Interviewer: The target is a bacterial DUF4440 domain-containing protein.

Target sequence: MRKLVATLLLLLPFLAVAETSDEARLQTLLDRFLAGAASDPEVHSRFWADDLIYTSSSGQRFGKRKIMEGMEQSSDEPITASYHAEEVDIRLFGDTAVVAFQLIGEESGEGQKKTSRYYNTGTFLKRNGQWQAVAWQATRIPD

Starting minibinder sequence: QQQQPENYTPEEIEDQEEWFEDMFDRIARRMEKLRKKLLKAMKKAKKGKGGERKKELKRVEHFQFKLRQAVDSLEFYLEEYEEFLAALAQQ

The two are predicted to dock like this:
């Protein structure tokens, strides 16, 4: 028991000094994206690959160009929505990753607060040292 | 151990430098646009009365928030650029 505990404690400093893992990089990327998704076009520019295939919860299919056009048109609009993720599951397959999570959207307006929930699954590629989403699927969770 | 650490070809380096340059350019232009809108809203708030003044003060808060976000994005991408440069120095 004492030898095992001592061995495990000796390993902790090496983990703390280790370079940032791909899982941690993907978690940070997702967190920053969701924090700015409603109002910051640059988090969208960084997050989506140029060859993105996006499938919306309303059954529409589009790419990064349409997303960026939407951000430009609404850039002066007041912020009425915020997003965060729950139950994040990041799975790495070399330079490919699958990220699944429950998206929680909160909208404020008209003196009313509304919460929406979606299951999201994204496929990411690491290209030129950067992770970007190349496929995205959103499905609304019924109230 | 399992995979080559980030060793880049000359073409990959050039592409990545262009990507960062283009993004920093976009952020800089957006910050300048937001700064001009902020100053305009501040002038209108100073000249306005009643409901018009209240409306322009909310616009001031809105543009200040977006400028903060733009600064935060710039800081994040500068960190990524520094990591890219560090990876080049190690190869």
């Amino acid at each position: 028991m004492r030898k095992l505990v001592a061995t495990l404690l000796l390993l902790l400093p090496f983990l703390a000094v280790a370079e940032t893992s791909d899982e941690a990089r993907l978690q940070t990327l997702l967190d920053r994206f969701l924090a700015g998704a409603a109002s910051d076009p640059e988090v969208h520019s960084r997050f989506w690959a140029d060859d993105l295939i996006y499938t919306s919860s309303s059954g529409q299919r589009f790419g990064k160009r349409k997303i960026m056009e939407g951000m430009e048109q609404s850039s002066d609009e007041p912020i009425t929505a915020s997003y965060h993720a729950e139950e994040v599951d990041i799975r790495l397959f070399g330079d490919t990753a699958v990220v699944a999570f429950q998206l929680i959207g909160e909208e404020s307006g008209e003196g009313q607060k509304k919460t929406s929930r979606y299951y999201n699954t994204g496929t990411f590629l690491k290209r030129n040292g950067q992770w970007q989403a190349v496929a995205w699927q959103a499905t609304r969770i019924p109230d | 151990q399992q995979q080559q650490p980030e060793n880049y070809t000359p073409e990959e380096i050039e592409d990545q430098e262009e990507w960062f340059e283009d993004m920093f350019d976009r952020i800089a232009r957006r910050m300048e646009k937001l700064r001009k809108k902020l100053l305009k809203a501040m002038k209108k708030a100073k000249k306005g009365k009643g409901g018009e003044r209240k409306k322009e003060l909310k616009r001031v808060e809105h543009f200040q928030f977006k400028l903060r976000q733009a600064v935060d994005s710039l800081e994040f991408y500068l960190e990524e650029y520094e990591e890219f440069l560090a990876a080049l120095a190690q190869q």

Designer: Every structure described here, and every gain, loss or lack of change, is computed rather than measured.

Interviewer: What does H62N/K66R/D72N do to the binder's second helix?

Designer: His62 and Lys66 contact the target loop from Ser75 to Pro78, while Asp72 grazes target Arg32. The design ranks better and becomes the baseline. Asn62 and Asn72 behave like their predecessors, but Arg66 hydrogen-bonds to the target backbone at Ser39, Ser75 and Glu77. Its branched tip may help by bridging two loops, though its contribution isn't isolated.

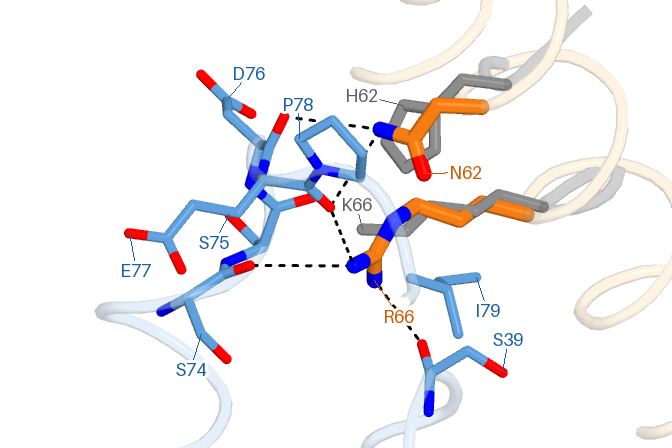
K66R and H62N beside target Ser39 and Ser74 to Ile79, with old side chains gray, new ones orange and target residues blue. Here and below, any dashes link polar atoms that lie close in one sampled model; the text counts only contacts that most of the models share.

Interviewer: And R26T/R66D?

Designer: Besides that bridging arginine, this replaces first-helix Arg26, which bonds to target Glu42 and Ser45. Predicted affinity is far lower, and no reliable pose emerges. Threonine cannot form the salt bridge, and aspartate probably suits backbone carbonyls poorly.

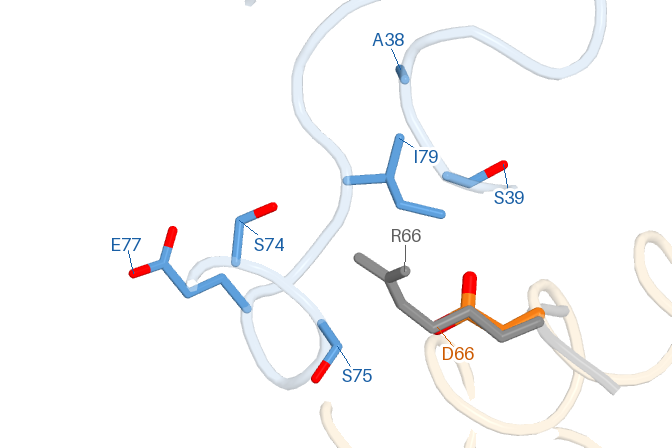
R66D laid onto the earlier pose, near target Ser39, Ser75 and Glu77.

Interviewer: What about Q1Y/Q2K?

Designer: These glutamines at the binder's tip have no lasting target contact. The substitutions are predicted to be tolerated, leaving the baseline unchanged. The replacements also stay free, which probably explains it.

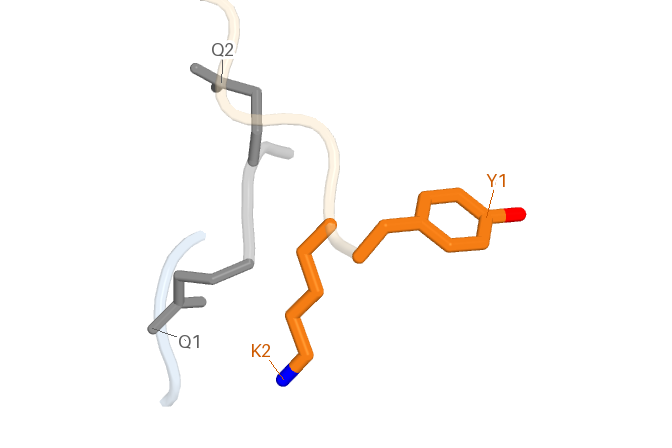
Q1Y and Q2K, with the old binder laid onto the new pose and no target residue nearby.

Interviewer: How does Y8A/W19T/R26H fare?

Designer: Tyr8, in the binder's opening loop, rests against target Asn128, Trp19 against target Arg46 and Gln130, and Arg26 pairs with target Glu42. This is a poorer predicted binder. The pose shifts, Ala8 and Thr19 lose contact, and His26 hydrogen-bonds to that glutamate instead. Lost aromatic surface and lost charge could both matter.

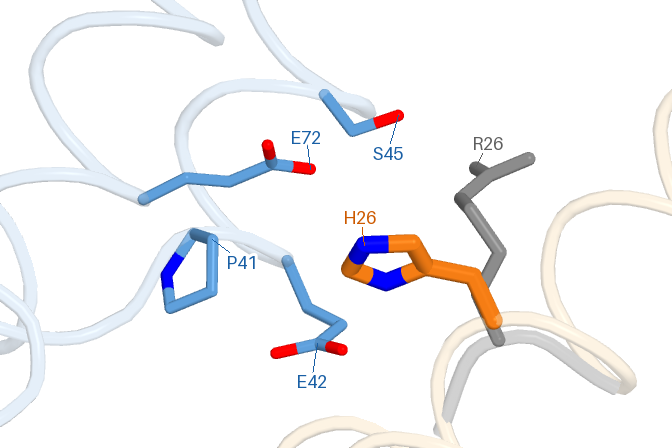
R26H near target Pro41, Glu42 and Ser45.

Interviewer: And R66K/N72E?

Designer: Arg66 bridges the target loops, and Asn72 only brushes target Arg32. The design ranks about the same and isn't kept. Lys66 retains backbone bonds to target Ser75 and Glu77, while Glu72 forms a salt bridge with target Arg32, perhaps offsetting lost hydrogen bonds.

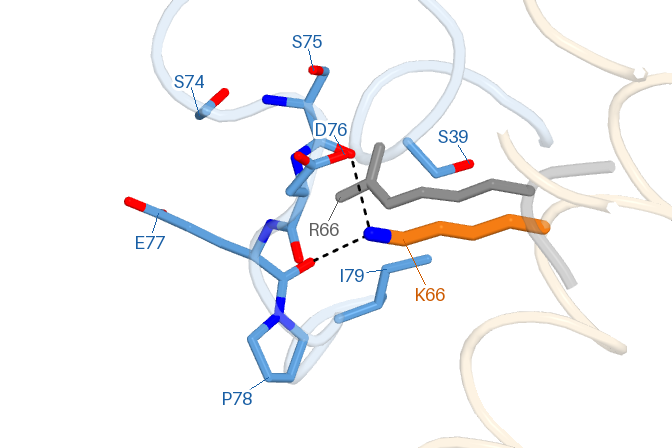
R66K beside target Ser39 and Ser74 to Ile79.

Interviewer: What happens with Q16F/N62T?

Designer: First-helix Gln16 hydrogen-bonds to target Gln130, and Asn62 to the target backbone at Asp76 and Glu77. The pair is predicted to be severely damaging. Phe16 lies against target Asn128 and Gln130, and Thr62 hardly reaches its loop. Packing apparently doesn't make up for the missing hydrogen bonds.

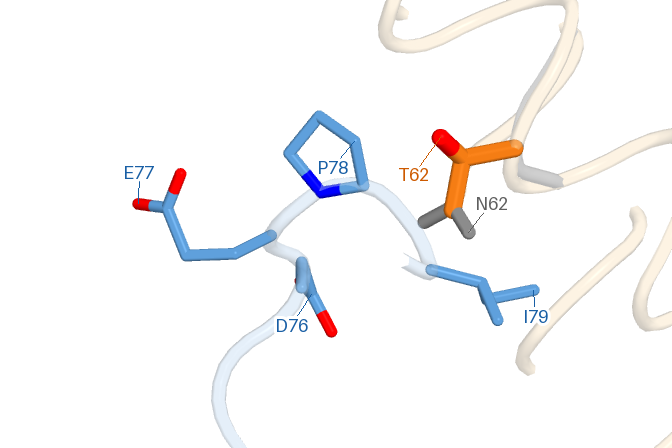
N62T near target Asp76 to Ile79, with the old binder laid onto the new pose.

Interviewer: What about Q3N/Q4W/Q69I?

Designer: Gln3 and Gln4 have no stable partners, and second-helix Gln69 skims the target around Ser39 and Asp40. The design ranks worse. Yet Asn3 now meets target Asp22 and Arg25, Trp4 target Gln130, and Ile69 target Asp40. Binder Arg30 loses a backbone bond and Tyr77 some packing, which may outweigh those gains.

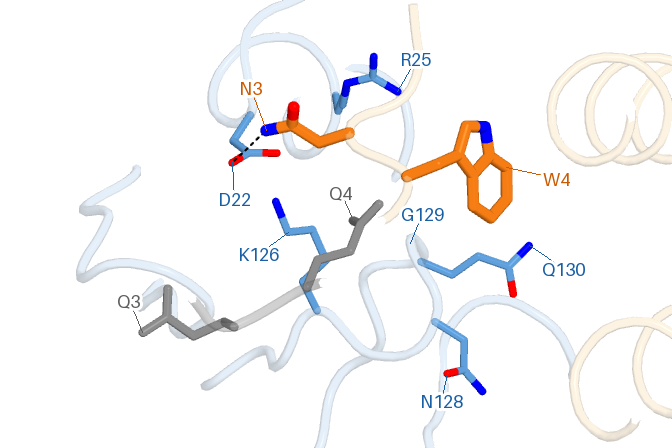
Q3N and Q4W near target Asp22, Arg25 and Gln130, with the old binder laid onto the new pose.

Interviewer: And E12L/R30M, in the first helix?

Designer: Glu12 grazes target Asn128. Arg30 bonds to the target's Ser39 backbone, pairs with its Asp40 and leans on its Pro41. Predicted affinity is lower. Leu12 stays marginal, and Met30 keeps only the proline contact, suggesting that the arginine's polar end matters.

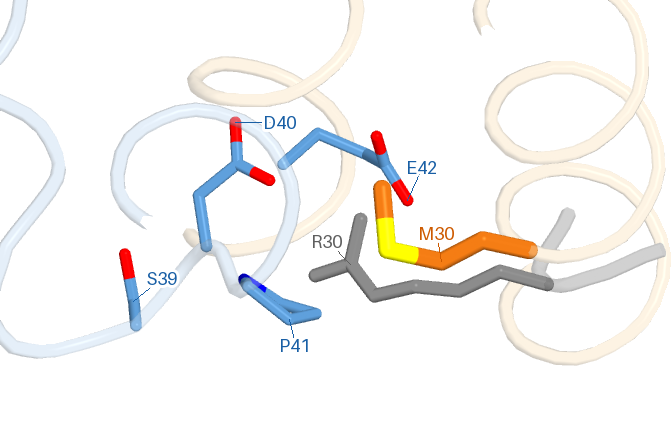
R30M beside target Ser39 to Glu42.

Interviewer: How about M23L/F65W/F76Y?

Designer: Met23 touches target Arg46, Phe65 target Ile79, and Phe76 target Thr28 and Arg32. This is a much poorer predicted binder. Leu23 moves to target Glu42, while both larger aromatics keep their partners. The contacts don't explain so large a drop.

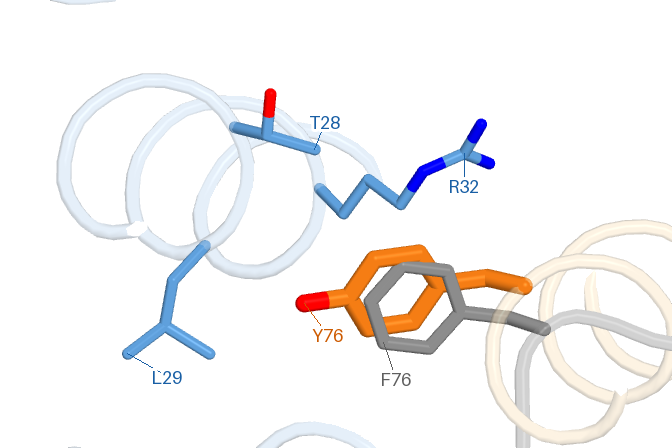
F76Y against target Thr28, Leu29 and Arg32.

Interviewer: What does R30L/R66K do?

Designer: Both arginines bond to the target's Ser39 backbone, and Arg30 also pairs with target Asp40. The design ranks far worse. All those bonds disappear, though Leu30 still touches target Pro41. Since Lys66 is tolerated alongside Glu72, position 30 is the likelier cause, but the losses may compound.

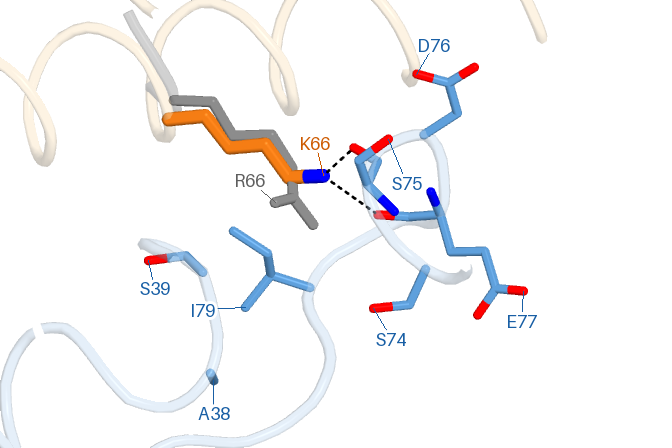
R66K near target Ser39, Ser75, Glu77 and Ile79.

Interviewer: And K37H/E80I?

Designer: Lys37 in the first helix forms a salt bridge with target Asp76, as does Glu80 in the second with target Arg46. Predicted affinity is much lower. The binder cannot be placed with confidence, plausibly because each helix loses a charged anchor.

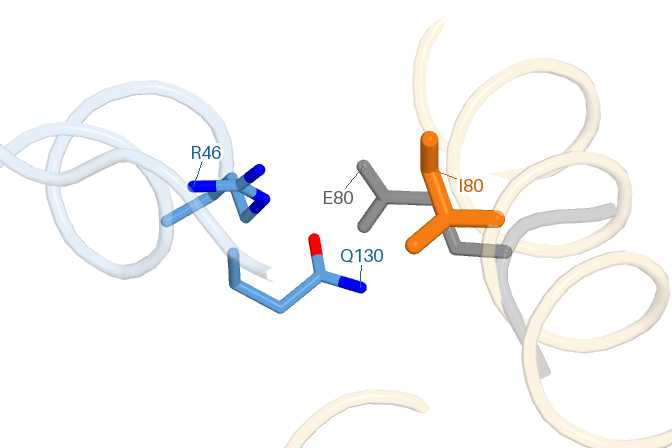
E80I near target Arg46 and Gln130.

Interviewer: What about R26G/R30M?

Designer: These arginines pair with target Glu42 and Asp40, respectively. Replacing them is predicted to be strongly damaging. Gly26 scarcely reaches the target, and Met30 offers only packing, against target Pro41 and Glu42. The acidic patch probably needs its positive partners, and glycine may also loosen the helix.

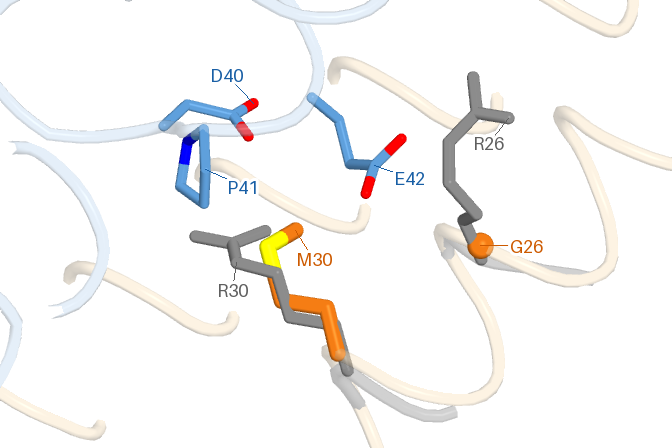
R30M and R26G near target Asp40 to Glu42, with the old binder laid onto the new pose.

Interviewer: How does F20Y/S73T fare?

Designer: First-helix Phe20 brushes target Gln130, and second-helix Ser73 hydrogen-bonds to target Asp40. The pair is predicted to be advantageous and joins the baseline. Tyr20 hydrogen-bonds to target Gln130, while binder Gln16 switches to the target's Asn128 backbone. Thr73 keeps serine's bond and adds packing against target Asp40 and Val43. The extra hydroxyl, the extra methyl or both may be responsible.

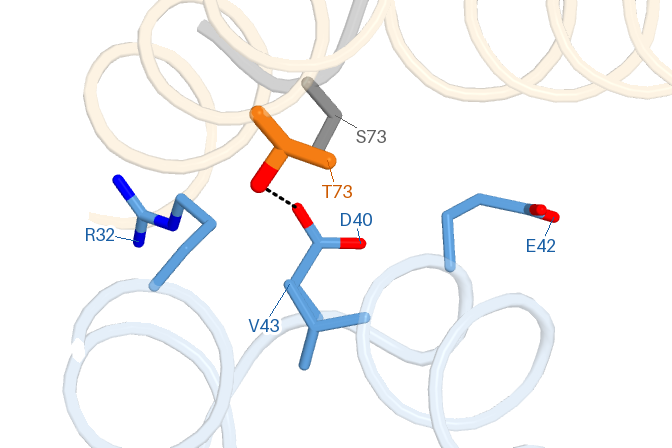
S73T among target Arg32, Asp40, Glu42 and Val43.

Interviewer: And Y8F/Y77E?

Designer: Tyr8 rests on target Asn128. Second-helix Tyr77 lies against target Glu42 and Arg46, bonding to the former's backbone. This is a better predicted binder and becomes the baseline. Phe8 covers target Asn128 and Gly129, and binder Glu77 forms a salt bridge with target Arg46. Binder Glu80 gains one with target Arg25, although Tyr20 loses its hydrogen bond. Better charge matching is a plausible reason, but neither substitution appears alone.

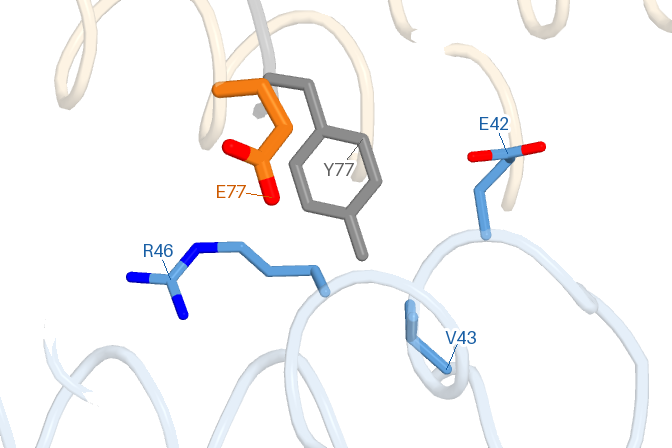
Y77E beside target Glu42, Val43 and Arg46.

Interviewer: What happens with Q3H/R30W?

Designer: In this baseline, Gln3 hydrogen-bonds to target Asp22, and Arg30 still holds target Ser39 to Pro41. Predicted affinity is lower. His3 has no lasting contact, while Trp30 hydrogen-bonds to target Asp40 and Glu42. The pose shifts, and the binder's opening loop leaves target Lys126, Asn128 and Gly129, perhaps the cost of accommodating a bulky ring.

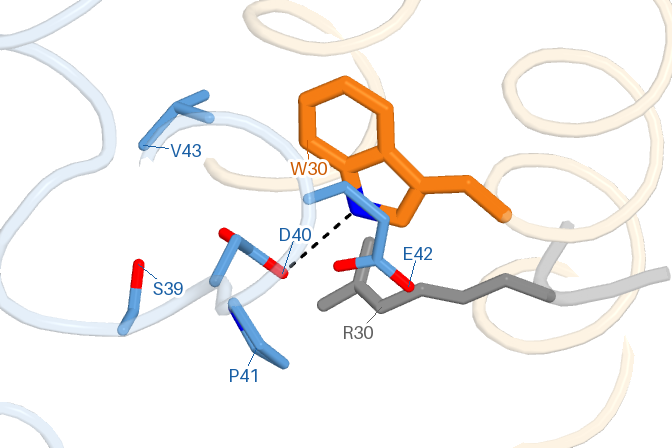
R30W beside target Ser39 to Val43.

Interviewer: And R30T/L78V?

Designer: Arg30 has those same partners, and second-helix Leu78 nestles against target Leu8 and Leu12. The design ranks worse. Neither replacement keeps a stable contact, probably because both are too short.

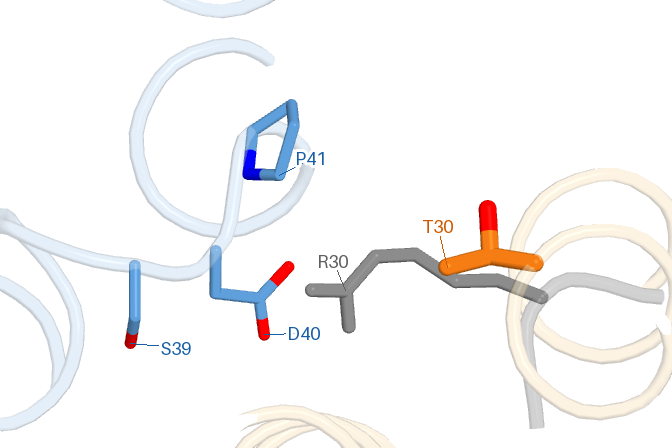
R30T near target Ser39, Asp40 and Pro41.

Interviewer: What about E12Q/E82M/E83S?

Designer: Glu12 touches target Asn128. Late in the second helix, Glu82 grazes target Leu12, and Glu83 hydrogen-bonds to target Thr20. Predicted affinity is essentially unchanged, so the baseline stays. Gln12 gains a hydrogen bond to target Asn128, while Met82 and Ser83 merely skim target Val17. The gain and loss may cancel.

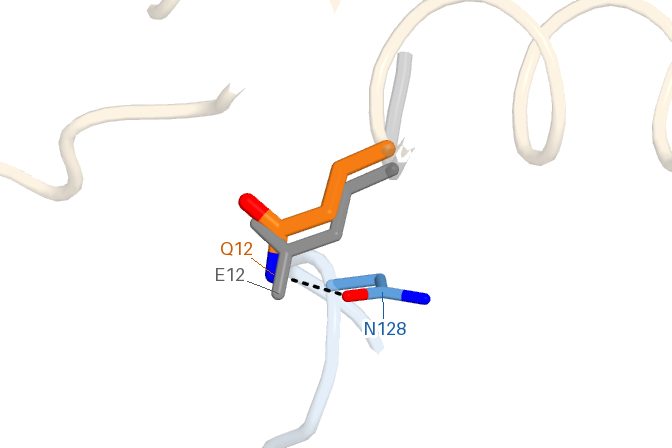
E12Q beside target Asn128.

Interviewer: Which design is best overall?

Designer: The one carrying Y8F/F20Y/H62N/K66R/D72N/S73T/Y77E. It ranks far better than the start, and its interface is predicted with confidence.

Final sequence: QQQQPENFTPEEIEDQEEWYEDMFDRIARRMEKLRKKLLKAMKKAKKGKGGERKKELKRVENFQFRLRQAVNTLEFELEEYEEFLAALAQQ

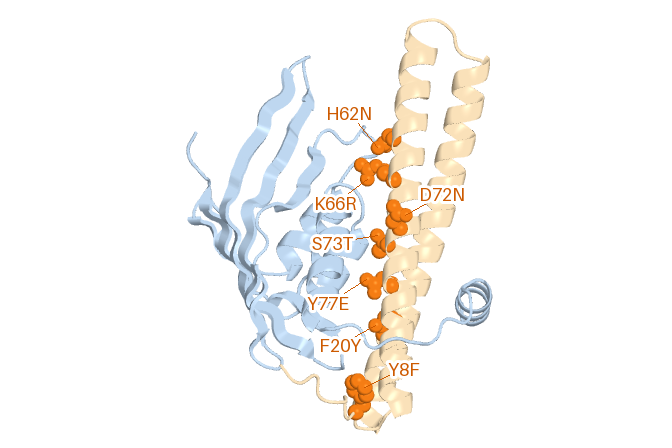
The final complex, target pale blue and binder pale orange, with side chains that differ from the start as orange spheres.

Interviewer: What does this target want from a binder?

Designer: The predictions favor matched charges: binder Arg26, Arg30 and Lys37 facing target Glu42, Asp40 and Asp76, and binder Glu77 and Glu80 facing target Arg46, with Glu80 also reaching target Arg25. They favor hydrogen-bond donors to the target's loop backbones, such as binder Asn62 and Arg66, and a small hydroxyl side chain, Thr73, beside target Asp40.

Modelled packing comes from binder Phe8 and Trp19 around target Asn128 to Gln130, Phe65 on target Ile79, Phe76 on target Thr28 to Arg32, and Leu74 and Leu78 near target Leu8.

They argue against removing the charged anchors, making position 66 acidic or shortening the packing residues. Every design lacking Arg30 ranks worse, though always with another substitution present, so the rules for single positions remain inferences. Extra packing is generally a poor predicted trade for an existing salt bridge or backbone hydrogen bond.